# Recognizing a helix-and-loop surface of NusB with a minibinder

A site built from helices and loops poses two chemical problems at once. Helices use most of their backbone hydrogen bonds internally and present mainly side chains, whereas loops can also expose backbone groups that need partners once water is displaced. Here an 88-residue minibinder meets such a site on the transcription antitermination protein NusB from Rhodospirillales.

Target sequence: MTVNPSVARRSAARLVAVQVLYQMEMTATSAEQALVDDRDRRSEAKRGPIAEPDSSLLGRIVRGVSADTKPLDLRIGDALSGDWTVERLEAVLRAILRAGAWELEARPQTPARVCISEWVDVAHAFYSGPEPGLVNAVLDRLGQAIRPGEMGRGN

Starting binder sequence: MSEEEIEEIKRRIREFLEKEDYDGLIEYLKEVAKSIPEDETLHVIIGGPGPIKTGKFGNKVHLIPVKTPPSVYEDPSEYEVIIIERRR

A model of the two together, with the target as the first chain:
């Protein structure tokens, strides 16, 4: 089955957003500089392995997460099990959870189940262990808190 | 590290990937880790279909493979190589 091009571009944007957020955390660079660096890398390649990321969605994720990271981390921390804290997570996993939490809150036009599924798919791109399951569990709890009318009823 | 050194590392990585020499790639990254200044780390993101696993080499080189989902493929035969240099 052929994927709709705009869907593929949005899925690529989510994948790339994790890479950009990771860069920001590793290098302490601004959202704007990290986005410029990503664009420059992609423009040097004539053709990459993935669809061209939806630049609007990519920019909104990266800027949105960067502008308001503390509230996102508080919500993620509340959804983590046991003694886990956001600071104890691997940096890529932290980026995925931050971006997923941001999208659940900021983009009600994307159904919650679609949003969660997309970020779990991103987790599968980076991890082969239990991490995608953790992303699913955390974002499901956040979806129930952020969008109770849409979640909580199983379907 | 200089921009020239980083571009050479990218070129070498692409050569190993084109040959599907994943063991050679890992050994190369171990050697790169030995040459990196004490106050620097490299984070190497490799997007593509290969059987490459996450690795850390001397706490200086972090290998982050990204298995590209089929839903976002444009050219599945290509690899994306991103090097992020962290310094203090």

All structures and binding effects described here are predicted by computation, not measured in a laboratory. Each round makes one mutation in the template, the best design up to that point.

## Round 1: S71F

With S71F, the modelled interaction gets far weaker. Ser71, in a binder loop, only grazes the target's Val3 and Ala8, and the phenylalanine variant cannot be placed reliably on NusB. The ring may be too bulky here, although no contact establishes that. The template keeps serine.

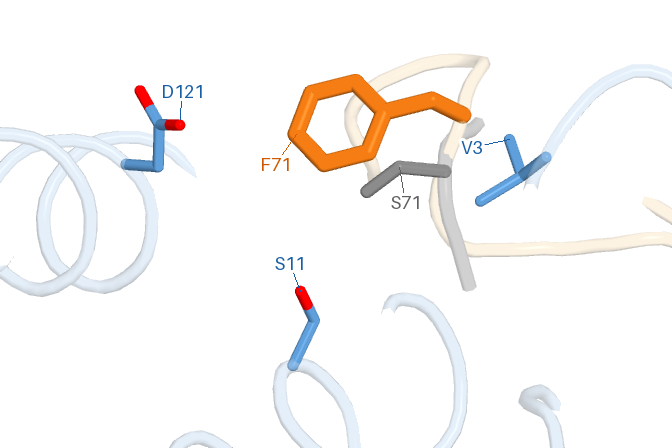
S71F near the target's Val3, Ser11 and Asp121, with the old side chain gray, the new one orange and target residues blue. Throughout, dashed lines are the polar contacts of just the one model drawn; the discussion ignores those that don't recur across predictions.

## Round 2: E80H

E80H comes out far behind in the prediction and is dropped. Glu80, on the binder's fourth strand, forms a salt bridge with the target's Arg42 and rests against its Pro49. With histidine, the binding arrangement is uncertain. Losing the negative charge opposite the arginine is a plausible cause.

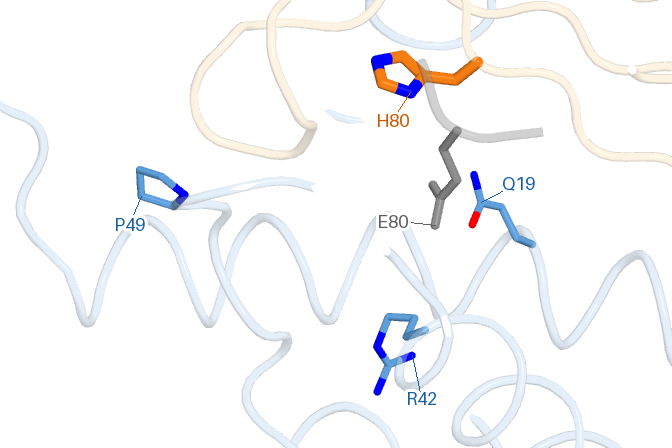
E80H with the target's Gln19, Arg42 and Pro49.

## Round 3: V66P

The V66P variant is predicted to bind far more weakly, so valine stays. Val66, on the binder's third strand, sits against a hydrophobic patch formed by the target's Leu15, Ala125 and Phe126. No dependable complex emerges with proline, which lacks a backbone NH and may distort the strand.

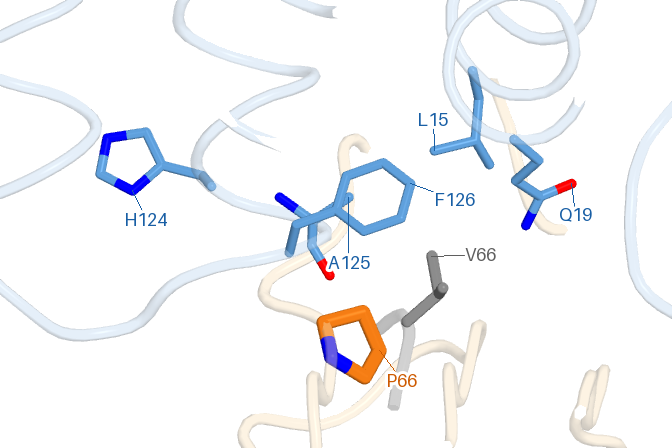
V66P beside the target's Leu15, Ala125 and Phe126.

## Round 4: I84S

I84S is expected to give a far weaker binder and is set aside. Ile84, on the binder's fourth strand, lies against the target's Gln23, while the serine variant has no trustworthy placement. Small, polar serine probably gives up useful packing and may also support the strand less well.

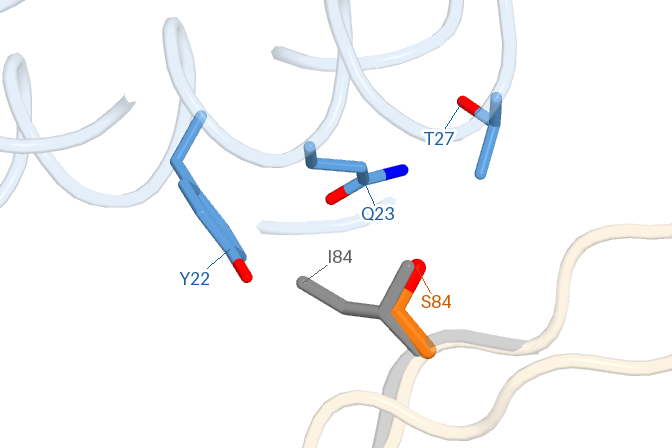
I84S, with the variant laid onto the earlier design's pose, near the target's Tyr22, Gln23 and Thr27.

## Round 5: V66L

V66L makes the modelled interaction weaker, and the template is unchanged. Valine meets the target's Leu15, Ala125 and Phe126, but with leucine the docking becomes uncertain. Since both are hydrophobic, shape seems to matter: compact, beta-branched valine may suit this strand and patch better than leucine or proline.

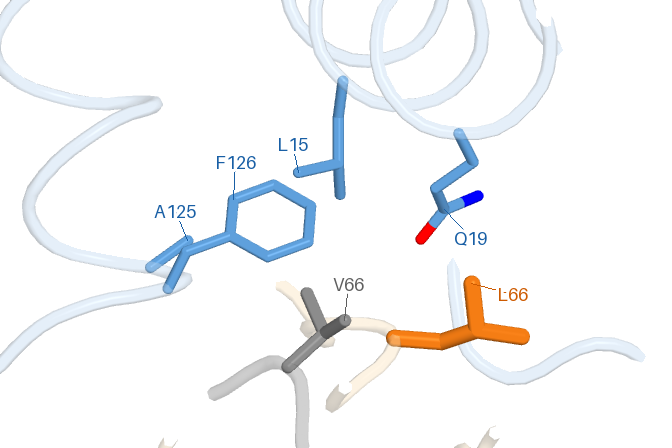
V66L among the target's Leu15, Gln19, Ala125 and Phe126.

## Round 6: T68P

T68P comes out ahead in the prediction and becomes the template. Thr68, in a binder loop, touches the target's Ile50, and proline reaches its Leu15 as well. Elsewhere, binder Ser71 settles against target Val3, while binder Pro69 loses contact with target Ala125. The proline ring probably helps by adding nonpolar packing and restricting the loop's motion.

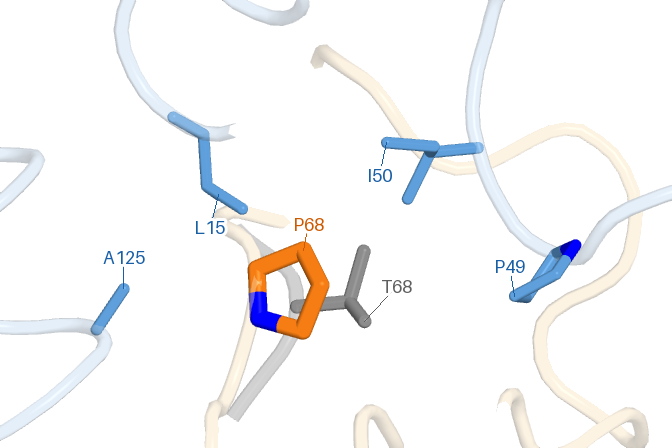
T68P with the target's Leu15, Pro49, Ile50 and Ala125.

## Round 7: T54R

With T54R, the design is predicted to bind far more tightly, and the mutation is carried forward. Thr54, in another binder loop, makes no lasting contact with NusB. Arginine hydrogen-bonds to the backbone of the target's Phe126 and lies against its Tyr127. Its length apparently delivers a donor across a gap that threonine cannot span.

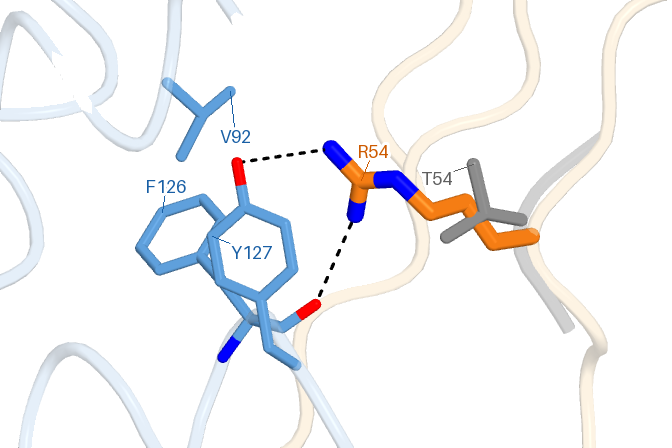
T54R near the target's Val92, Phe126 and Tyr127.

## Round 8: V72I

V72I leaves the modelled interaction about the same and is not adopted. In its binder loop, Val72 touches the target's Ser11 and Ile50 and shares a backbone hydrogen bond with its Ala51. Isoleucine keeps these and adds target Ala8 and Ala12, but binder Ser71 parts from target Val3. The gains and the loss may cancel.

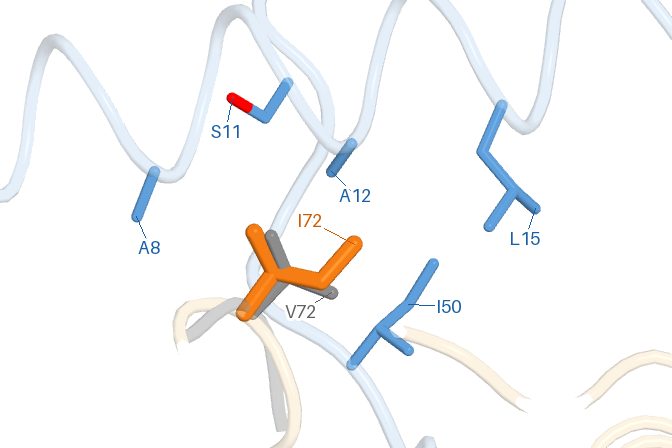
V72I beside the target's Ala8, Ser11, Ala12 and Ile50.

## Round 9: I84L

The I84L variant comes out roughly level in the prediction, so isoleucine remains. Binder Ile84 now contacts the target's Tyr22 and Gln23, of which leucine retains only Gln23. Binder Arg86 also shifts its packing from target Met26 to Thr27. Taken with I84S, this suggests that nonpolar bulk matters more here than exact branching.

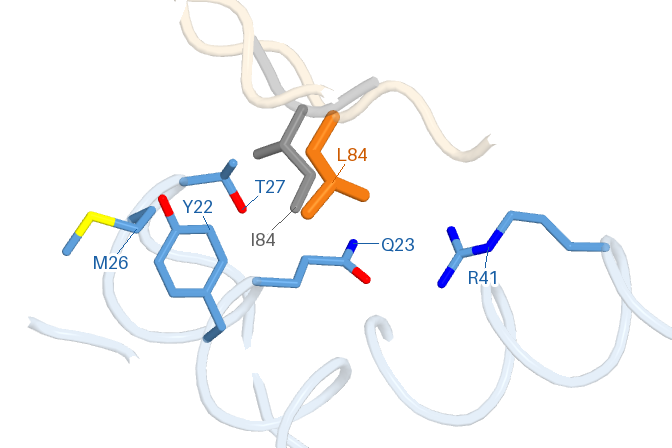
I84L with the target's Tyr22, Gln23, Met26 and Thr27.

## Round 10: R54Y

After R54Y, the modelled interaction gets far weaker, and arginine is retained. Tyrosine still meets the target's Tyr127 but lacks arginine's hydrogen bond to the Phe126 backbone. Binder Val66 also loses target Ala125, and binder Ser71 loses target Val3. Aromatic packing appears to be a poor substitute for the polar contact.

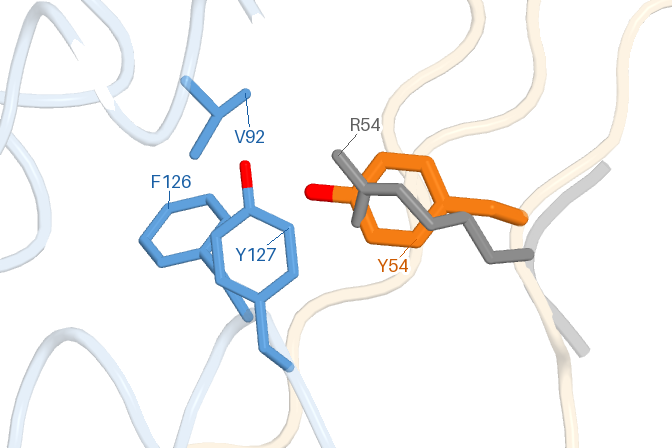
R54Y beside the target's Val92, Phe126 and Tyr127.

## Round 11: R54N

R54N is expected to yield a far weaker binder and is discarded. Asparagine merely brushes the target's Phe126, preserving neither the hydrogen bond nor the contact with its Tyr127. Its amide can donate hydrogen bonds but is probably held too far away. Arginine's charge may also contribute, which these variants cannot separate from reach.

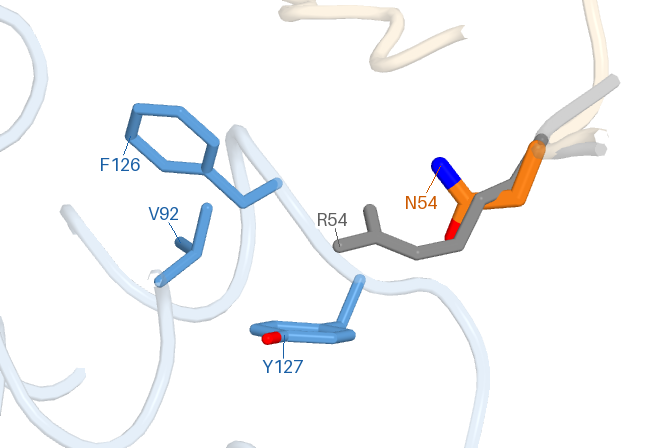
R54N with the target's Val92, Phe126 and Tyr127.

## Round 12: G47T

G47T makes the modelled interaction stronger and joins the template. Gly47, on the binder's first strand, scarcely reaches the target's Pro49. Threonine presses against that ring and hydrogen-bonds to target Gln19, although binder Glu74 loses its packing with target Ala51. A side chain with both hydroxyl and methyl groups seems suited to this mixed surface, and may also steady the strand.

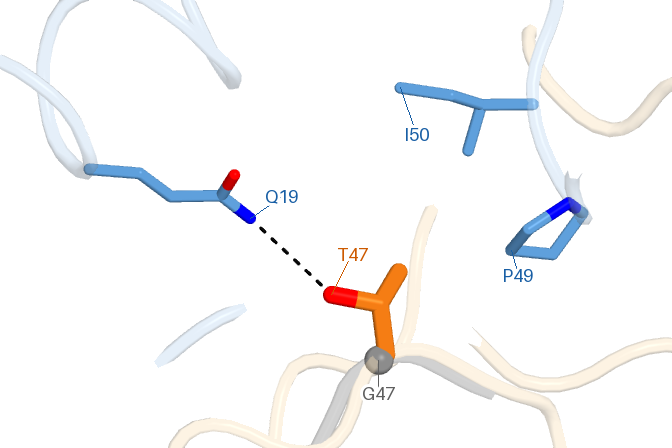
G47T near the target's Gln19, Pro49 and Ile50.

## Round 13: K67R

With K67R, the design is predicted to bind about as tightly as before, and lysine stays. At this binder loop position, either residue makes a main-chain hydrogen bond with the backbone of the target's Ala125. That bond does not involve the side chain, which probably explains the tolerance.

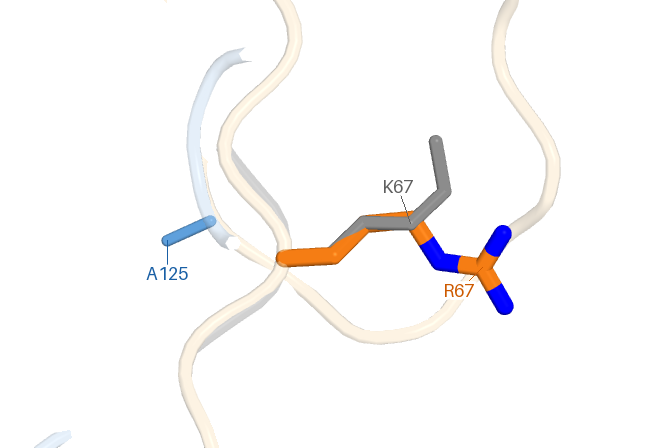
K67R beside the target's Ala125.

## Round 14: V72Y

V72Y comes out neither clearly ahead nor behind in the prediction, so the template keeps valine. Tyrosine preserves the contact with target Ser11 and the backbone bond to Ala51, but trades the target's Ala12 and Ile50 for Leu15. Binder Glu74 regains target Ala51, while binder Ser71 loses target Val3. As with isoleucine, the shared backbone bond may matter more than the details of packing.

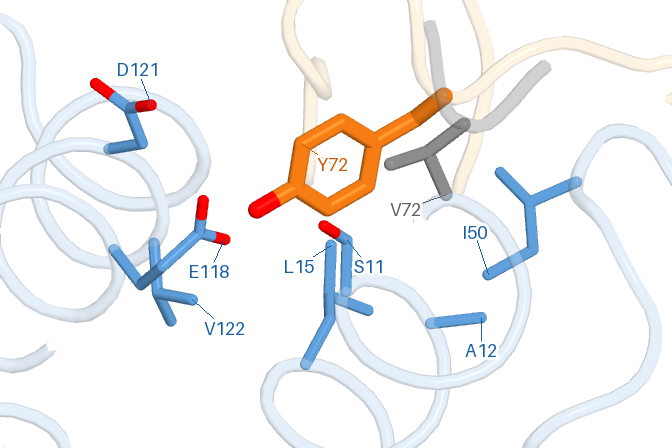
V72Y among the target's Ser11, Ala12, Leu15 and Ile50.

## Round 15: P65A

P65A has little effect on the modelled interaction and is not kept. On the binder's third strand, proline and alanine both only skim the target's Ala125 and Phe126. Binder Val66 loses its contact with target Ala125 at no evident net cost. The proline ring seems to contribute little to recognition here.

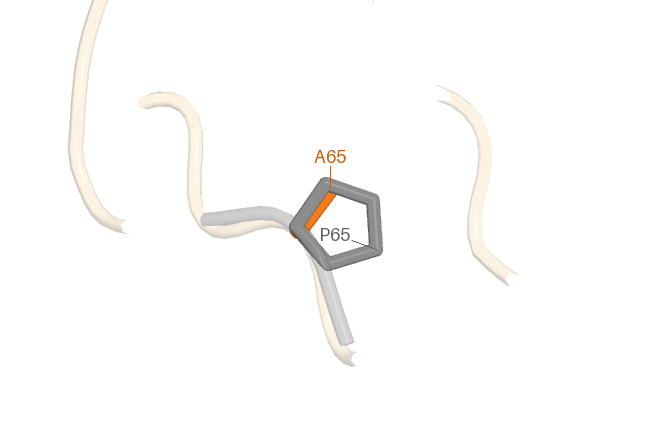
P65A, with no target residue close enough to be drawn.

## Round 16: Y79F

The Y79F variant is expected to be about as strong a binder as the template, which stays in place. From this binder loop, either ring makes only glancing contact with the target's Pro49. The tyrosine hydroxyl therefore appears dispensable at the interface.

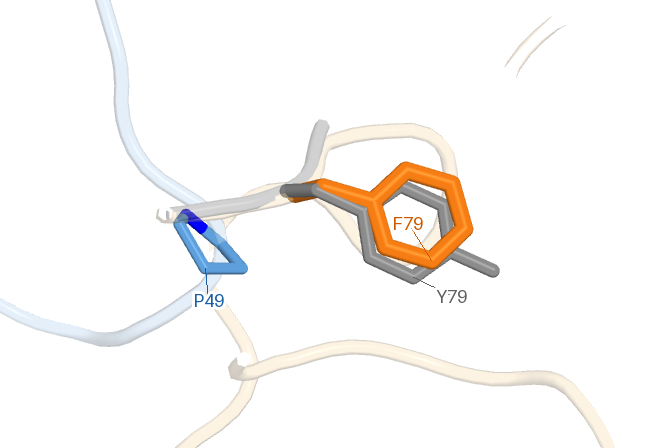
Y79F near the target's Pro49.

## Round 17: E74P

With E74P, the design is predicted to bind more weakly, so glutamate remains. In the template, binder loop residue Glu74 forms a salt bridge with the target's Arg47, shares a backbone hydrogen bond with its Pro49 and rests against its Ile50. Proline sustains none of these, and binder Asp75 also loses its backbone bond to target Pro49. Removing both the charge and the backbone NH probably loosens the pairing of the two loops.

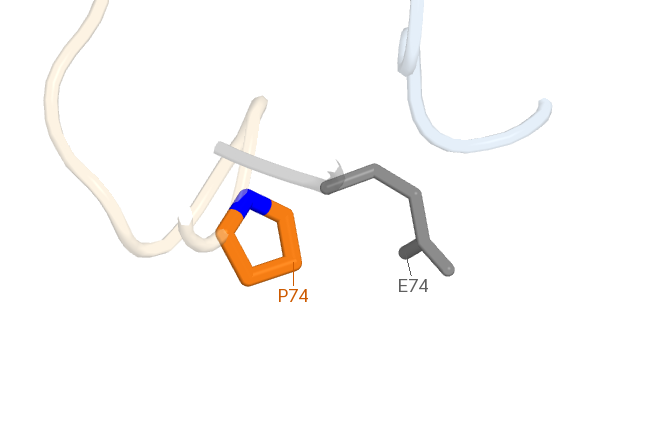
E74P, with the old binder laid onto the new pose and no target residue close enough to be drawn.

## The design with G47T, T54R and T68P

The best design of the series carries G47T, T54R and T68P. It comes out far ahead of the starting binder in the prediction, and its interface is modelled with confidence.

Final binder sequence: MSEEEIEEIKRRIREFLEKEDYDGLIEYLKEVAKSIPEDETLHVIITGPGPIKRGKFGNKVHLIPVKPPPSVYEDPSEYEVIIIERRR

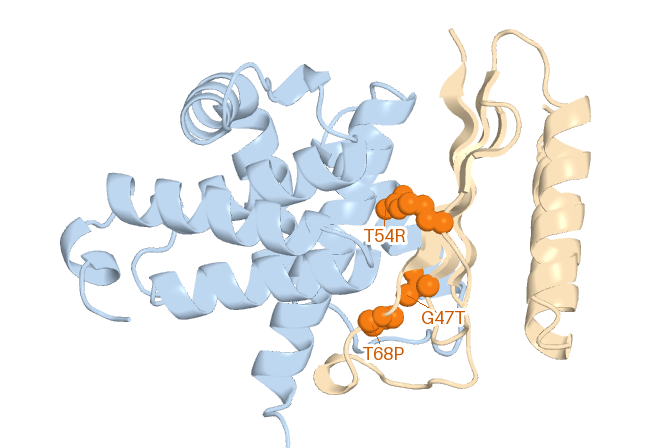
The whole final complex, with the target pale blue, the binder pale orange and the side chains that differ from the start as orange spheres.

## What this surface asks of a binder

Against the target's helices, the predictions favor nonpolar side chains of suitable shape: valine at binder position 66, proline at 68, and isoleucine or leucine at 84. Binder His43 and Ile64 also meet the target's Tyr22, although no mutation tests their importance.

Among polar contacts, the predictions favor arginine at binder position 54, reaching the backbone of target Phe126, and threonine at 47, pairing with target Gln19. Binder positions 72, 74 and 75 hold the target's loop at Pro49 and Ala51 through backbone hydrogen bonds. Glutamate is preferred to the one alternative tried at each of binder positions 74 and 80, though only Glu74 shows a salt bridge in the final model.

Binder positions 65, 67, 72 and 79 accept the replacements tried without clear gain. The predictions argue against phenylalanine at 71, histidine at 80, serine at 84, leucine at 66, and threonine, tyrosine or asparagine at 54. Proline depends on its setting: it is favored at 68, where it adds packing, and disfavored in the strand at 66 and at 74, where the backbone itself bonds to the target.